Substitutions in a nanobody against Brucella abortus ribonuclease 3

Target, the RNase III domain of Brucella abortus ribonuclease 3: ASILEERTGHRFLNLKRLERALTHSSVQAPARANYERLEFLGDRVLGLTVAEMLFEAFPEASEGELSVRLNALVNAETCAAIADEIGLADLIHTGSDIKSLNDKRLLNVRADVVEALIATIYLDGG

Starting nanobody, numbered sequentially: EVQLVESGGGLVQPGGSLRLSCAASGFTLYYGYLYWVRQAPGKGLEWVSEIGSNSGYIKYPDSVKGRFTISRDNAKNTLYLQMNSLRPEDTAVYYCAKLTLSYRLTLEFYRGQGTLVTVSS

Predicted starting complex, target first:
């Protein structure tokens, strides 16, 4: 937790939730013990946050123009790049079968964990 | 690491044409929101074209509309700007640029080194 707090600048208040955010579905555990539900929430939180930033940064853009920019910014490639910048790959808990996944599936895992982490931060204080 | 490398600039006479290229690496061009911008001597940056992710959205300011065409080749991961009917006012360093999101969740505008276009008789 302290390594991730240093890298993100966020102090995590619920360590069980943080562990959940870092746990891939390939780990054999109850569904509520992995990041999938947090990823669902985090996707929406990220989308809202970026939409608000776009709304403020481009006040003369139409809704369609904002949507195109949002799609370019909120995608698996961008989230995976963020995960790499903060060093999440070494912190993700995976099951033994994940080694057989191709690079695209591993990119998606990194992206999903970033979204789950965003949800964890959101639930701590918004 | 995201890299954008512009090329194709040079000296051209008024009325001439030039095609600029921007080789992208470190990201998939298809997913990017990309721009061509320019900076004339002693002036600020001016937007001259943009193209959205998944290819359908393209926009130009009135100053270049009808003369400049942005396009991309996703197989080569390369962005292009075709410039026709060039005028001395088009003289500038031209940059390709990408809208991106930092790990701190701030909007950032990444650009390459630029390529000089000089339009002179």
């Amino acid at each position: 937790a302290s390594i991730l707090e240093e890298r993100t600048g966020h102090r995590f208040l619920n360590l069980k939730r943080l562990e959940r955010a870092l746990t891939h579905s390939s780990v054999q555990a109850p569904a509520r013990a992995n990041y999938e539900r947090l990823e669902f929430l985090g996707d929406r939180v990220l989308g809202l946050t970026v939409a608000e930033m776009l709304f403020e940064a481009f006040p003369e853009a139409s809704e369609g123009e904002l949507s195109v920019r949002l799609n370019a910014l909120v995608n698996a490639e961008t989230c995976a790049a963020i995960a790499d910048e903060i060093g999440l790959a070494d912190l993700i808990h995976t099951g033994s079968d994940i080694k057989s996944l191709n690079d695209k599936r591993l990119l998606n895992v990194r992206a999903d964990v970033v979204e789950a982490l965003i949800a964890t931060i959101y639930l701590d204080g918004g | 690491e995201v890299q954008l490398v512009e090329s194709g600039g040079g000296l051209v006479q008024p009325g001439g044409s030039l095609r600029l290229s921007c080789a992208a690496s470190g990201f998939t061009l298809y997913y990017g929101y990309l721009y061509w911008v320019r900076q004339a001597p002693g002036k600020g940056l001016e937007w001259v074209s943009e193209i959205g992710s998944n290819s359908g959205y393209i926009k130009y300011p009135d100053s270049v509309k009808g003369r400049f065409t942005i396009s991309r080749d996703n197989a080569k991961n390369t962005l292009y700007l075709q410039m026709n009917s060039l005028r001395p006012e088009d003289t500038a360093v031209y940059y390709c640029a990408k809208l991106t999101l930092s790990y701190r969740l701030t909007l950032e505008f990444y650009r390459g080194q630029g390529t000089l276009v000089t339009v002179s008789s």

All structures and effects on binding are computed, and none has been tested experimentally.

Candidate 1. With histidine in place of binder Phe27 and isoleucine in place of Leu99, binding is predicted to be looser than for the starting design, the initial template. Phe27 grazes target Glu77, and Leu99 rests on target Arg69 and Leu73. The candidate cannot be placed reliably, leaving the cause unresolved.

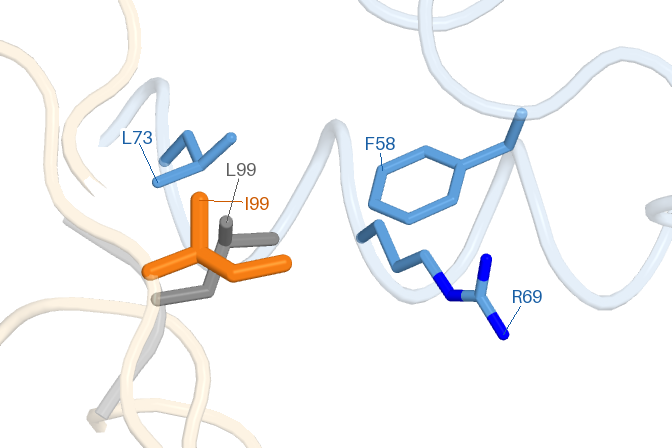
Isoleucine (new, orange) in place of Leu99 (old, gray), with target Phe58, Arg69 and Leu73 (blue). Throughout, dashed lines are the polar contacts of just the one model drawn; a bond that most other predictions lack is treated as absent in the text.

Candidate 2. Serine in place of Thr28 and isoleucine in place of Tyr33 make for a better predicted binder. Position 28 loses its hydrogen bonds to target Glu77, which binder Tyr30 and Tyr31 now lie against. Position 33 keeps target Arg69 and trades target Val68 for Ala72 and Leu73, a patch that may suit a compact aliphatic group. Both substitutions enter the template.

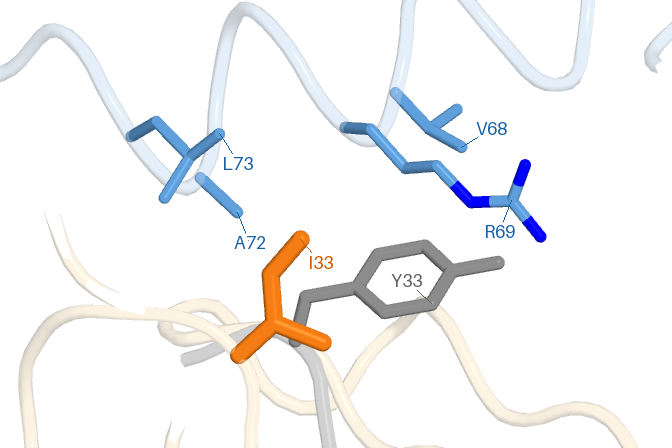
Isoleucine in place of Tyr33, with target Val68, Arg69, Ala72 and Leu73.

Candidate 3. For serine in place of Tyr30 and phenylalanine in place of Leu107, binding is expected to be slightly stronger than the template's. Ser30 only brushes target Glu77, while position 107 extends from target Met53 to Leu54, its ring plausibly covering more nonpolar surface. Both substitutions are kept.

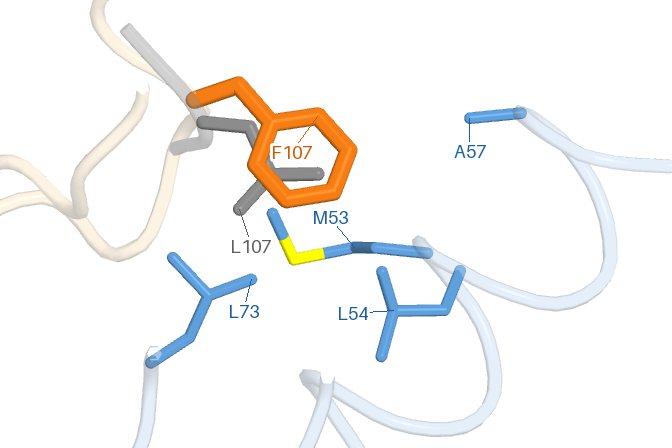
Phenylalanine in place of Leu107, with target Met53, Leu54 and Ala57.

Candidate 4. The binder with leucine in place of Asn54 and phenylalanine in place of Tyr103 is predicted to roughly match the template, which stays. The leucine meets target Asn75. Lacking the hydroxyl, ring 103 leaves target Glu85, retains target Ile86 and reaches target Thr8, Ile82 and Ile121, without evident net benefit.

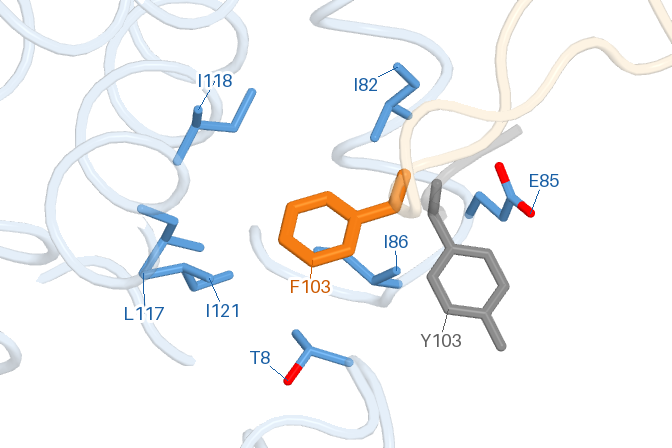
Phenylalanine in place of Tyr103, with target Thr8, Ile82, Glu85, Ile86 and Ile121.

Candidate 5. According to the model, alanine in place of Ser53 and leucine in place of Phe107 leave binding essentially unaffected. Position 53 gives up a marginal contact with target Ala72, and position 107 releases target Leu54. Binder Leu99 now reaches target Phe58, perhaps compensating. Neither substitution is kept.

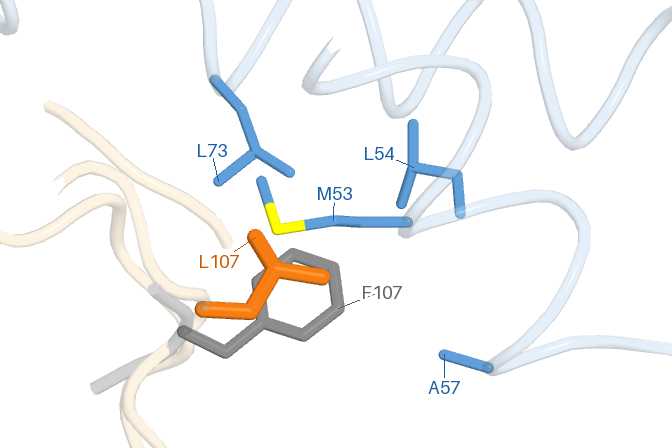
Leucine in place of Phe107, with target Met53, Leu54 and Ala57.

Candidate 6. With proline in place of Ser53 and phenylalanine in place of Tyr103, predicted binding is looser, and the template stands. Pro53 settles against target Val68 and Ala72, and Phe103 packs as in candidate 4, but binder Tyr31 loses target Glu77, Thr78 and Ala81. Since Phe103 is tolerated earlier, the rigid proline may be disturbing the neighboring CDR1 loop.

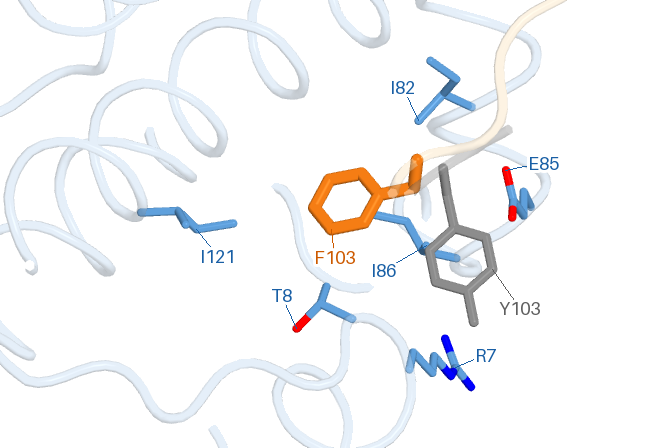
Phenylalanine in place of Tyr103, with target Thr8, Ile82, Glu85 and Ile86.

Candidate 7. Tyrosine in place of Ile33 and isoleucine in place of Leu105 make for a far worse predicted binder, with no dependable placement, and are discarded. In the template, Ile33 lies on target Arg69, Ala72 and Leu73, and Leu105 on target Leu46. Either the restored ring or branching nearer the backbone could upset this fit, although the starting design accommodates Tyr33.

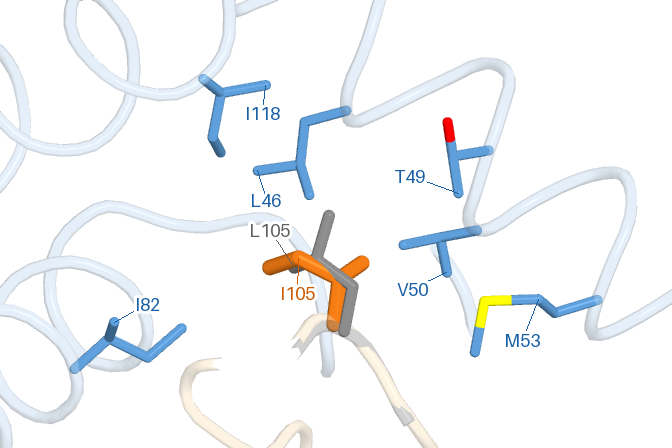
Isoleucine in place of Leu105, with target Leu46, Thr49 and Val50.

Candidate 8. For phenylalanine in place of Tyr103 and leucine in place of Phe107, expected binding is about level with the template's. Ring 103 adds target Thr8 while remaining against target Glu85 and Ile86, and the smaller residue 107 loses target Leu54. These modest shifts may cancel, and the template is retained.

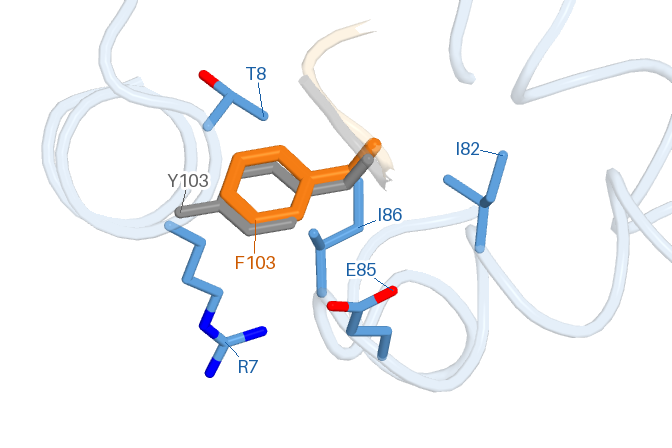
Phenylalanine in place of Tyr103, with target Thr8, Glu85 and Ile86.

Candidate 9. The binder with phenylalanine in place of Gly32 and aspartate in place of Phe107 is predicted to fall far short of the template and is set aside. No credible complex emerges. Gly32 forms a backbone-to-backbone hydrogen bond with target Ala72, an approach that a ring could obstruct, while aspartate would bring charge against nonpolar target Met53 and Leu54. Either could be responsible.

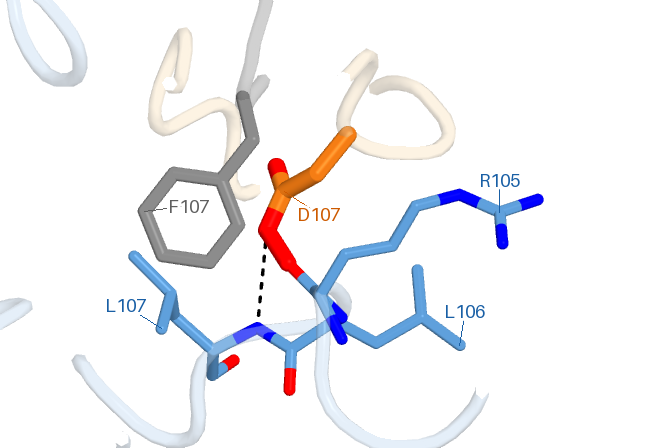
Aspartate in place of Phe107, with the old binder overlaid on the new pose and target Arg105, Leu106 and Leu107.

Candidate 10. In the model, phenylalanine in place of Tyr57, aspartate in place of Lys59 and methionine in place of Leu101 greatly decrease binding, and none is kept. In the template, Tyr57 touches target Val68, Lys59 forms a salt bridge with target Glu65, and Leu101 meets target Val50, Leu73 and Thr78. Charge reversal could turn that bridge into repulsion, but the candidate's placement is uncertain and no substitution is isolated.

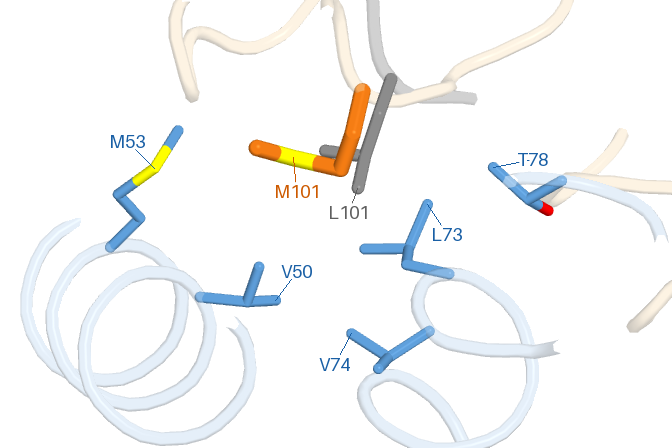
Methionine in place of Leu101, with target Val50, Leu73 and Thr78.

Candidate 11. With leucine in place of Ile33 and asparagine in place of Ser102, binding is predicted to be looser, so the template remains. Both positions keep their partners, with 102 still skimming target Ile82 and Glu85, so their contacts do not explain the decline. It may be indirect, as binder Tyr31 loses target Ala81 and binder Leu101 loses target Thr78.

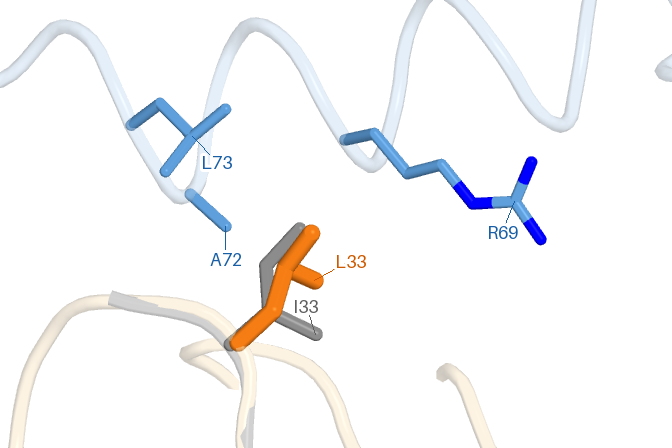
Leucine in place of Ile33, with target Arg69, Ala72 and Leu73.

Candidate 12. Glutamine in place of Ile33 and methionine in place of Gly52 make for a much poorer predicted binder, without a trustworthy orientation, and are dropped. Glutamine would present a polar amide to target Ala72 and Leu73, and methionine could crowd the spot where Gly52 approaches that alanine. Their effects cannot be separated.

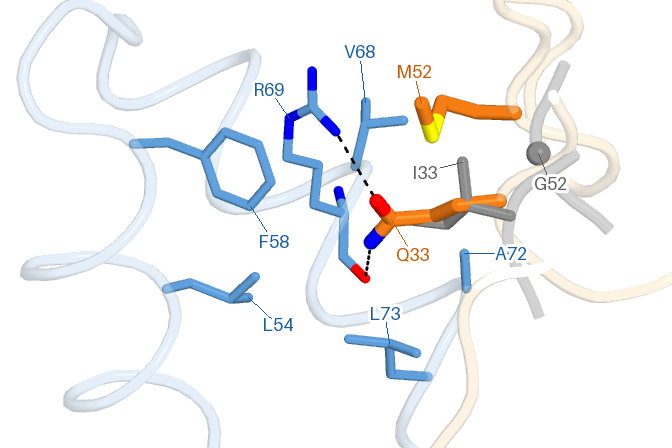
Glutamine in place of Ile33 and methionine in place of Gly52, with target Val68, Arg69, Ala72 and Leu73.

Candidate 13. For glycine in place of Asn54, phenylalanine in place of Tyr103 and leucine in place of Phe107, expected binding is roughly on par with the template's. Gly54 makes no lasting contact, Phe103 packs as in candidate 4, and position 107 holds only target Met53. Gains and losses appear to balance, and the template is unchanged.

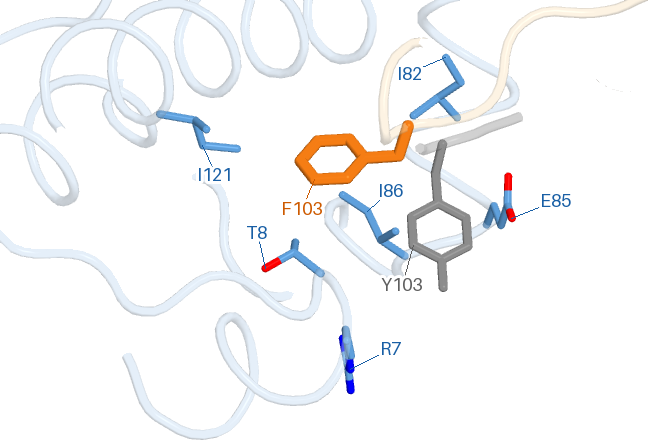
Phenylalanine in place of Tyr103, with target Thr8, Ile82, Ile86 and Ile121.

Candidate 14. The binder with leucine in place of Asn54, isoleucine in place of Leu101 and phenylalanine in place of Tyr103 is predicted to outbind the template and replaces it. Binder Leu54 meets target Asn75. Position 101 keeps target Thr78 and exchanges target Val50 and Leu73 for Ile82. Only Ile101 distinguishes this design from candidate 4, so it accounts for the gain in this background. Its branching may let Phe103 sit deeper, since the ring now also reaches target Val114 and Leu117.

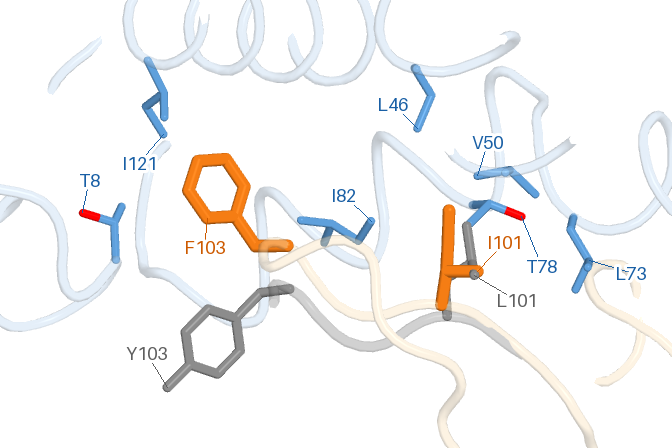
Phenylalanine in place of Tyr103 and isoleucine in place of Leu101, with target Thr8, Thr78, Ile82 and Ile121.

Candidate 15. According to the model, glutamine in place of binder Leu54, leucine in place of Thr106 and isoleucine in place of Phe107 sharply decrease binding, and none is adopted. In the template, residue 54 rests on target Asn75, Thr106 grazes target Met53, and Phe107 covers target Met53, Leu54 and Ala57. Reshaping adjacent CDR3 residues may unseat that loop, but no reliable complex is available to show it.

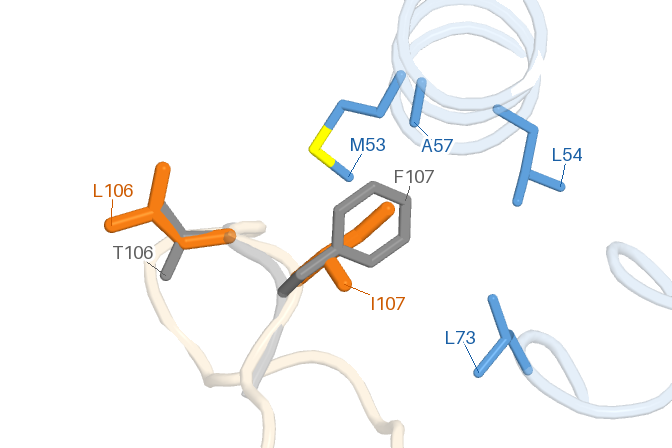
Isoleucine in place of Phe107 and leucine in place of Thr106, with target Met53, Leu54 and Ala57.

The best design is candidate 14, predicted to bind far better than the starting nanobody, with moderate confidence in its interface: EVQLVESGGGLVQPGGSLRLSCAASGFSLSYGILYWVRQAPGKGLEWVSEIGSLSGYIKYPDSVKGRFTISRDNAKNTLYLQMNSLRPEDTAVYYCAKLTISFRLTFEFYRGQGTLVTVSS

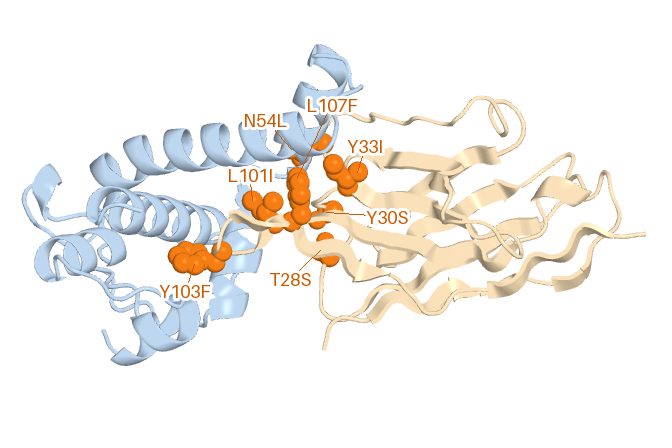
The final complex, with the target pale blue, the binder pale orange and side chains differing from the start as orange spheres.

The predictions favor a hydrophobic CDR3 spread over the target's helices: Ile101 on target Thr78 and Ile82, Phe103 among target Ile82, Ile86, Val114, Leu117 and Ile121, Leu105 on target Leu46 and Thr49, and Phe107 around target Met53, where leucine also appears tolerated. In CDR1, they favor aromatic Tyr31 against target Glu77, Thr78 and Ala81, Gly32 bonded to the backbone of target Ala72, and aliphatic Ile33 beside it. Binder Glu50 and Lys59 supply complementary charges for target Arg69 and Glu65, respectively.

On the evidence of combined substitutions only, the predictions disfavor bulk at binder positions 32 and 52, proline at 53, glutamine at 33 and acidic residues at 59 or 107. Shape appears to matter alongside hydrophobicity, so leucine and isoleucine should not be assumed interchangeable.